Engineer: The target is the copper chaperone PCu(A)C from Burkholderiales.

Target sequence: MSASPLPRRHLLLAASAAYLGLARPARACEFFSSHLRIWHPWTRTARVDADTAVLCMRFDEVQRADRLIGVETPVAAGARLAGRAAPAKAQSLSLPIQPGQTLELTENGLHIELLDLQQPLQIGRSYPLRLIFELAEPVNATLTVDFAGLR

Starting nanobody, numbered sequentially along its chain: EVQLVESGGGLVQPGGSLTLSCAASGFTVSRNYMAWYRQAPGKKRELVAGIFRDGFKFYMDSVKGRFTISRDNAKNSVYLQMNSLRAEDTAVYYCARWAPPAGNPSRYEISWGQGTLVTVSS

Analyst: All structures and binding outcomes here are computational estimates, not measurements.

Engineer: What do Y108F and I110V in the binder's CDR3 do?

Analyst: Together they are predicted to improve binding, making this candidate the current lead. Without the hydroxyl, Phe108 loses a hydrogen bond to target Glu72, but still rests against it and keeps its backbone bond to target Ala77. The shorter Val110 only grazes target Gln118. Binder Trp98 trades some packing for a hydrogen bond to the target's Ala76 backbone. Neither substitution can be credited alone.

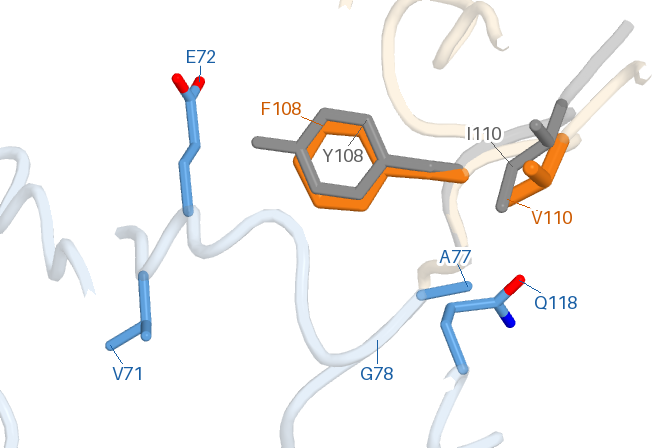
Y108F and I110V near target Glu72, Ala77 and Gln118, with old side chains gray, new ones orange and target residues blue. The close-ups each come from a single predicted structure, whose polar contacts are dashed; the description keeps to bonds found in a majority of the models.

Engineer: What about F58W in CDR2 with R107W in CDR3?

Analyst: That gives a large predicted loss. Trp58 leaves target Pro74 and reaches Ser126 and Tyr127, while Trp107 spreads from target Leu115 onto Ala77, Gly78 and Asp116. The bulkier rings touch more residues but may fit less well.

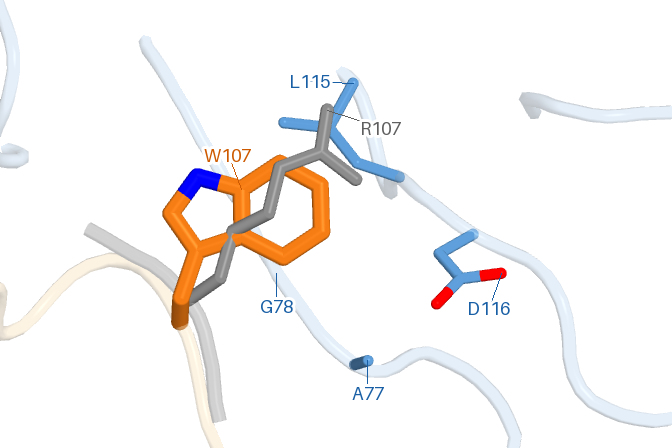
R107W beside target Ala77, Gly78, Leu115 and Asp116.

Engineer: And W98R alone, in CDR3?

Analyst: The modelled interaction gets much weaker. Tryptophan lies against target Pro74 and bonds to the Ala76 backbone. Arginine does both and adds bonds to the target's Thr73 and Pro74 backbones, while binder Phe108 leaves target Glu72. In these surroundings, the extra bonds may not repay the cost of partly burying a charge.

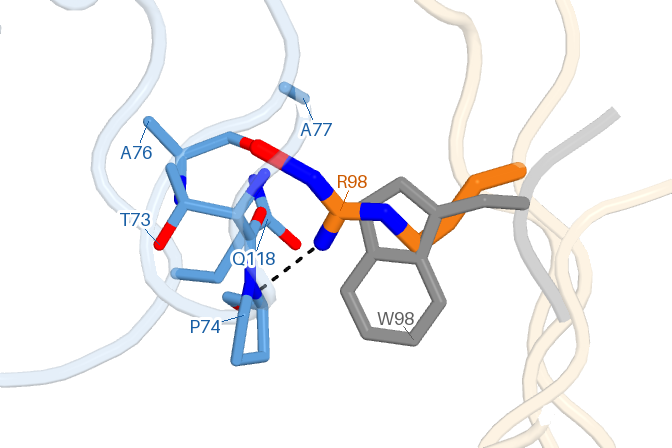
W98R beside target Thr73, Pro74 and Ala76.

Engineer: How does P100R, in the same loop, fare?

Analyst: It is predicted to impair binding greatly. Proline has no lasting target contact, whereas arginine forms a salt bridge with target Glu72. Proline restricts the backbone, so its value may lie in shaping CDR3.

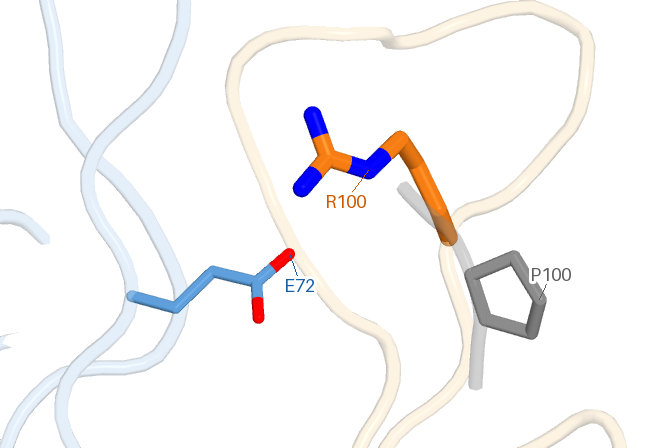
P100R with target Glu72.

Engineer: Suppose N32D in CDR1 accompanies W98R?

Analyst: The predicted loss is large. Neither asparagine nor aspartate at 32 steadily touches the target. Arg98 bonds to the backbones of target Thr73 and Ala76 but lacks tryptophan's packing against Pro74, and an acid at 32 does not appear to compensate.

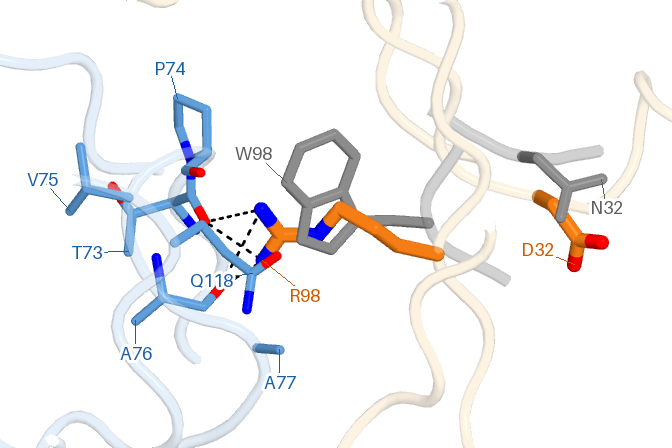
W98R and N32D, with target Thr73, Pro74 and Ala76.

Engineer: What happens with F56V in CDR2, plus W98R and P100R?

Analyst: Modelled binding is far weaker. Val56 only brushes target Asn140, where phenylalanine sits closely. Arg98 again bonds to the target backbone, and Arg100 scarcely reaches target Glu72. Each arginine is already unfavorable alone, so valine's share is unclear.

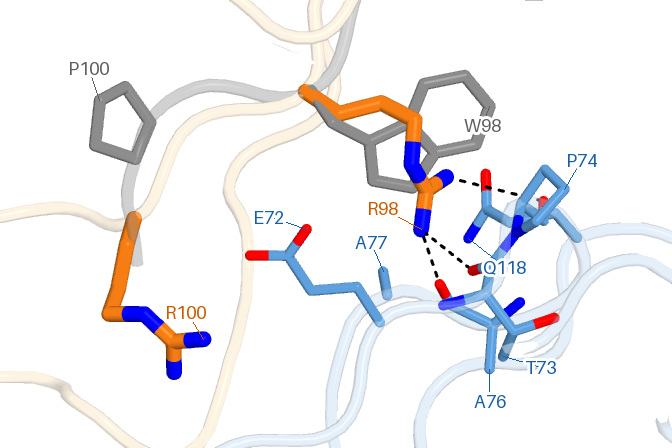
W98R and P100R, with target Glu72, Thr73, Pro74 and Ala76.

Engineer: What does P105E do in CDR3?

Analyst: It brings a large predicted loss. Proline nestles against target Leu115, while glutamate gives that up and just skims target Ser92. A flexible, charged side chain probably suits this spot less than a compact nonpolar ring.

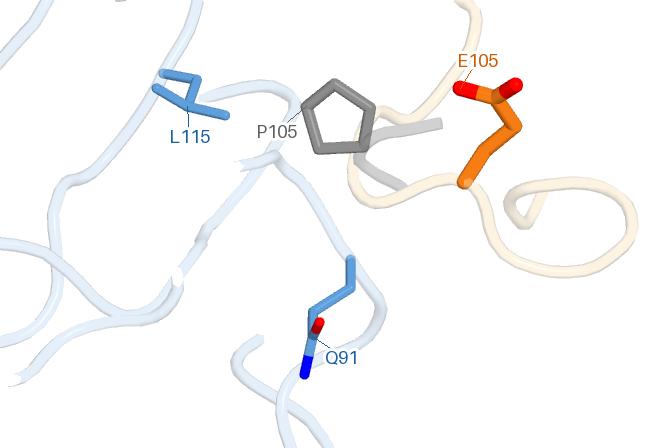
P105E near target Gln91 and Leu115.

Engineer: And A102G, nearby?

Analyst: The modelled interaction weakens sharply. Neither residue holds a target contact, so direct contacts don't explain it. Glycine may make the loop too flexible.

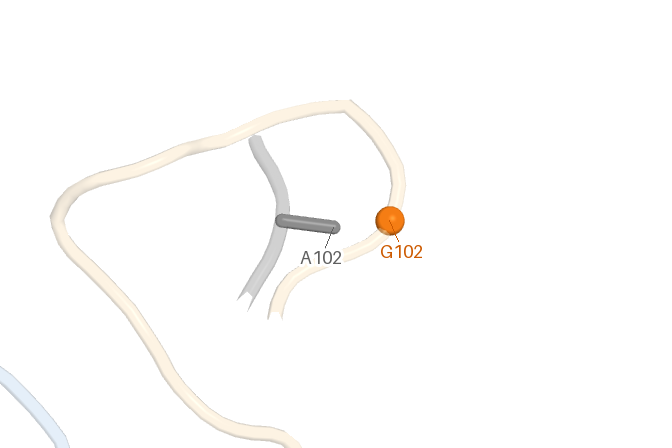
A102G, with no target residue close enough to draw.

Engineer: What comes of S106T in CDR3?

Analyst: A predicted gain, so this candidate becomes the current lead. Serine only skirts target Gly78, Ala79 and Ser92. Threonine makes a backbone-to-backbone hydrogen bond with target Ala79 and lies against Arg80 and Ala90. Its branched side chain favors an extended backbone, which may help the loop pair with this target strand.

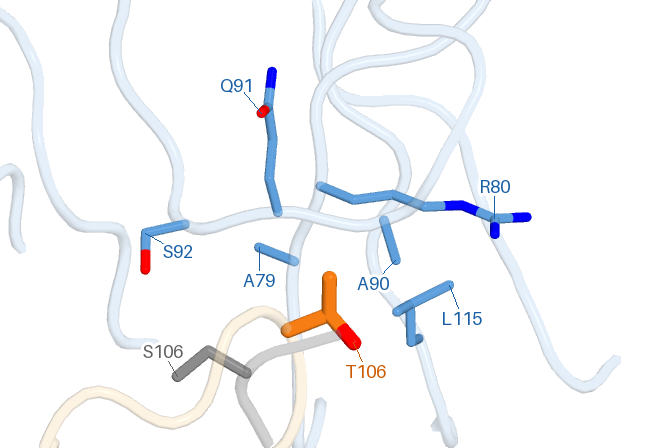
S106T beside target Ala79, Arg80 and Ala90.

Engineer: What if N32D is combined with the reversal, T106S?

Analyst: The pair is predicted to impair binding substantially. Asp32 stays off the target. Ser106 keeps the backbone bond to target Ala79 but loses the packing against Arg80 and Ala90, suggesting that threonine's methyl group matters beyond that bond.

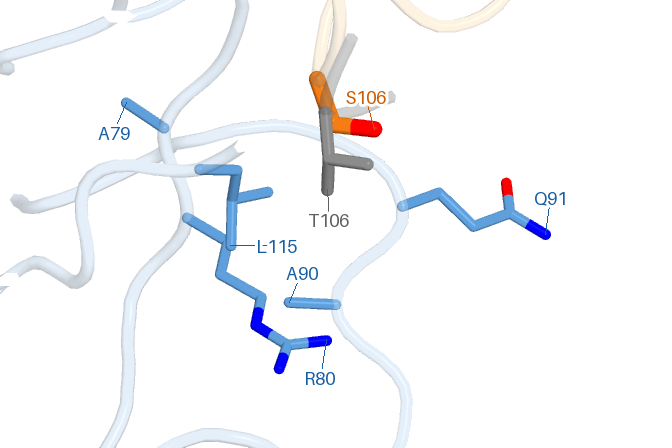
T106S beside target Ala79, Arg80 and Ala90.

Engineer: How about P101I and G103Y in CDR3?

Analyst: The modelled interaction gets weaker. Gly103's faint contact with target Ser92 disappears, and neither new residue engages the target. Elsewhere, binder Arg45 loses its hydrogen bond to target Gln118. Replacing proline and glycine may reshape the loop and shift the binder.

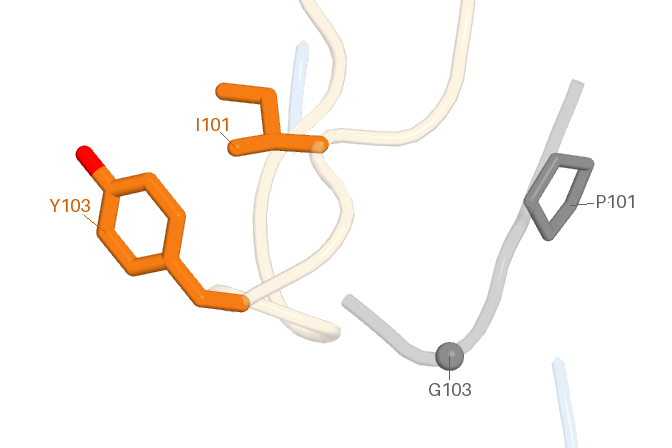
G103Y and P101I, with the old binder laid onto the new pose and no target residue near enough to draw.

Engineer: Take Y33D in CDR1, with F56V and R107G.

Analyst: That is a large predicted loss, and the binder cannot be placed reliably. In the current lead, Tyr33 bonds to the target's Thr73 backbone and covers Pro74, Phe56 meets target Asn140, and Arg107 meets target Leu115. All three side chains shrink, but their effects cannot be separated.

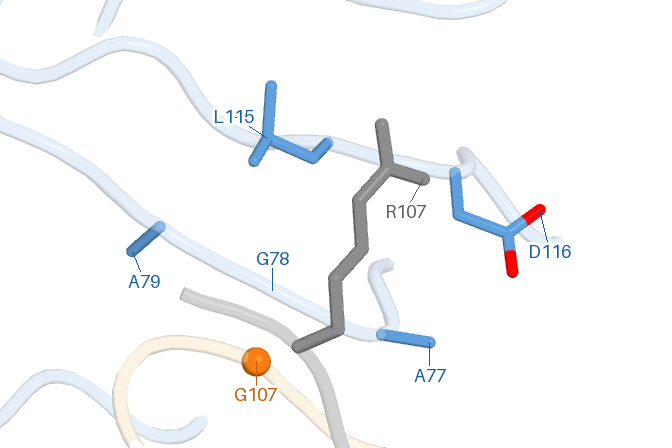
R107G laid onto the earlier design's pose, near target Ala77, Leu115 and Asp116.

Engineer: And P105L, T106L and V110K together?

Analyst: Predicted binding falls steeply, with no dependable arrangement of the complex. The current lead's Pro105, Thr106 and Val110 touch target Gln91, Arg80 and Ala77, respectively. Longer side chains might disturb CDR3's fit along the strand, though the new contacts are unknown.

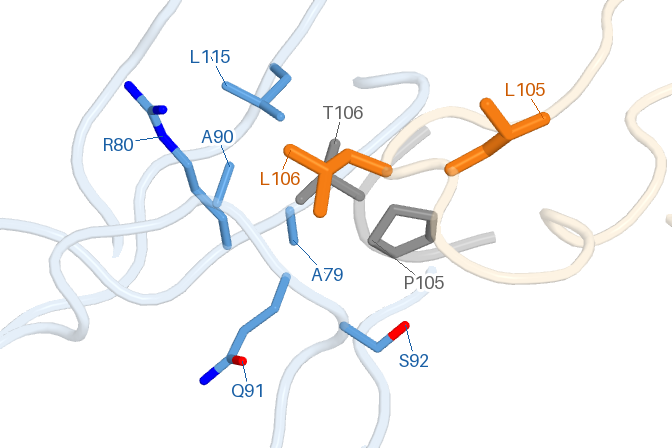
T106L and P105L near target Ala79, Arg80 and Gln91.

Engineer: What about F52Y in CDR2 with W98V?

Analyst: The modelled interaction becomes much weaker. Tyr52 keeps phenylalanine's contact with target Arg130 but not with Pro128. Val98 loses the contacts with target Pro74 and Ala76, probably because it is too short. Either substitution could be responsible.

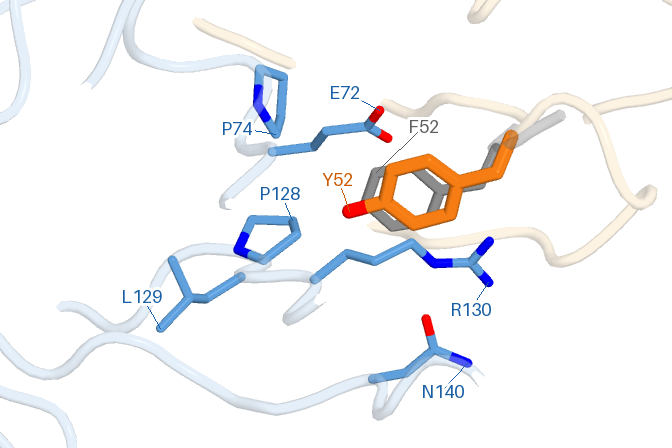
F52Y near target Pro74, Pro128 and Arg130.

Engineer: How does P100R do now that the binder has Thr106?

Analyst: Again the predicted loss is large. This time arginine, like proline, finds no steady partner, and binder Tyr33 loses its bond to target Thr73. A loss with or without the salt bridge supports a structural role for Pro100.

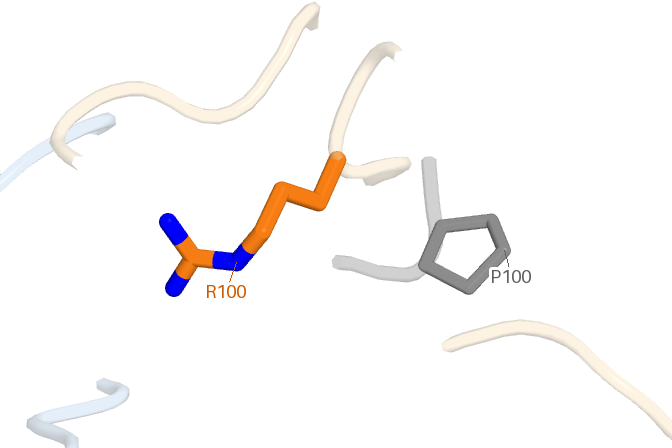
P100R, with the old binder laid onto the new pose and no target residue within drawing range.

Engineer: What do Y33D, F56V and W98R give together?

Analyst: They are predicted to improve binding, and this candidate becomes the current lead. The contacts don't explain why. Asp33 gives up tyrosine's hold on target Thr73 and Pro74 and sits near the like-charged Glu72. Val56 only grazes target Asn140, and Arg98 lightly touches the target around Pro74, although binder Phe108 gains contact with target Gly78. Perhaps Asp33 offsets Arg98's charge within the binder, since every candidate carrying one without the other fares poorly. No candidate isolates that pair, however.

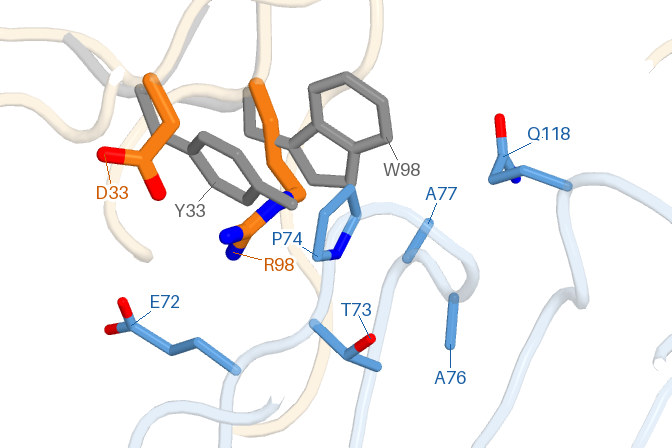
W98R and Y33D near target Glu72, Thr73, Pro74 and Ala76.

Engineer: And F52E with R107N and F108L?

Analyst: They are predicted to impair binding severely, leaving no trustworthy placement. They remove Phe52's ring from target Arg130, Arg107's salt bridge with target Asp116, and Phe108's ring from target Glu72, Ala77 and Gly78. Any of these losses could matter.

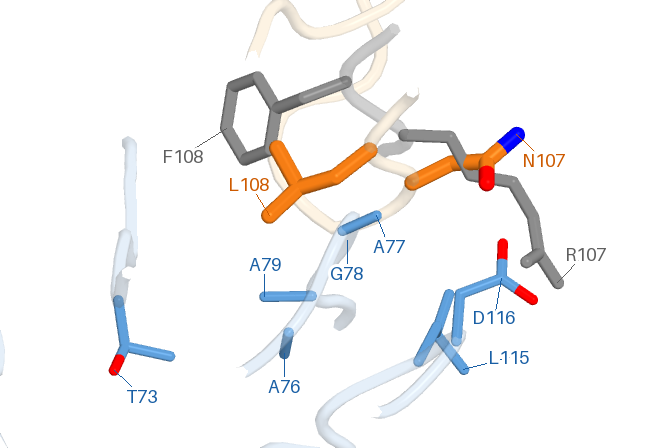
F108L and R107N laid onto the earlier design's pose, near target Ala77, Gly78 and Asp116.

Engineer: Which design is best overall?

Analyst: The one carrying Y33D, F56V, W98R, S106T, Y108F and I110V, whose predicted binding is far stronger than the starting nanobody's.

Its sequence: EVQLVESGGGLVQPGGSLTLSCAASGFTVSRNDMAWYRQAPGKKRELVAGIFRDGVKFYMDSVKGRFTISRDNAKNSVYLQMNSLRAEDTAVYYCARRAPPAGNPTRFEVSWGQGTLVTVSS

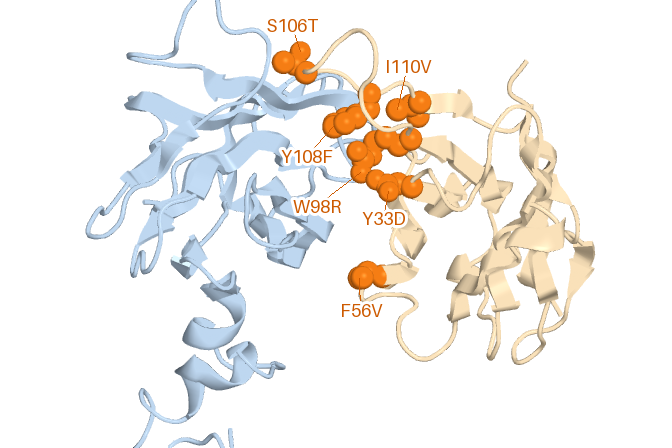
The final complex, with the target pale blue, the binder pale orange and side chains that differ from the start as orange spheres.

Engineer: So what does this target want from a binder?

Analyst: The predictions favor a CDR3 that pairs its backbone with target Ala77 and Ala79, using an aromatic residue at 108 and a small, branched threonine at 106. Between them, binder Arg107 lies against target Leu115 and pairs with Asp116.

Elsewhere, the best design keeps hydrophobic Leu47 and Phe58 against target Pro74 and Pro128, and Phe52 against target Arg130. Binder Arg53 and Asp54 complement the charges of target Glu72 and Arg130, while framework Tyr37 and Arg45 bond to the target backbone. None of these is varied alone.

The predictions disfavor replacing binder Pro100 or Pro105, putting glycine at 102, and enlarging 58 and 107 together. At 98 they favor tryptophan, or arginine when Asp33 and Val56 accompany it, so substitutions are best judged in combination, and an added hydrogen bond or salt bridge does not guarantee a predicted gain.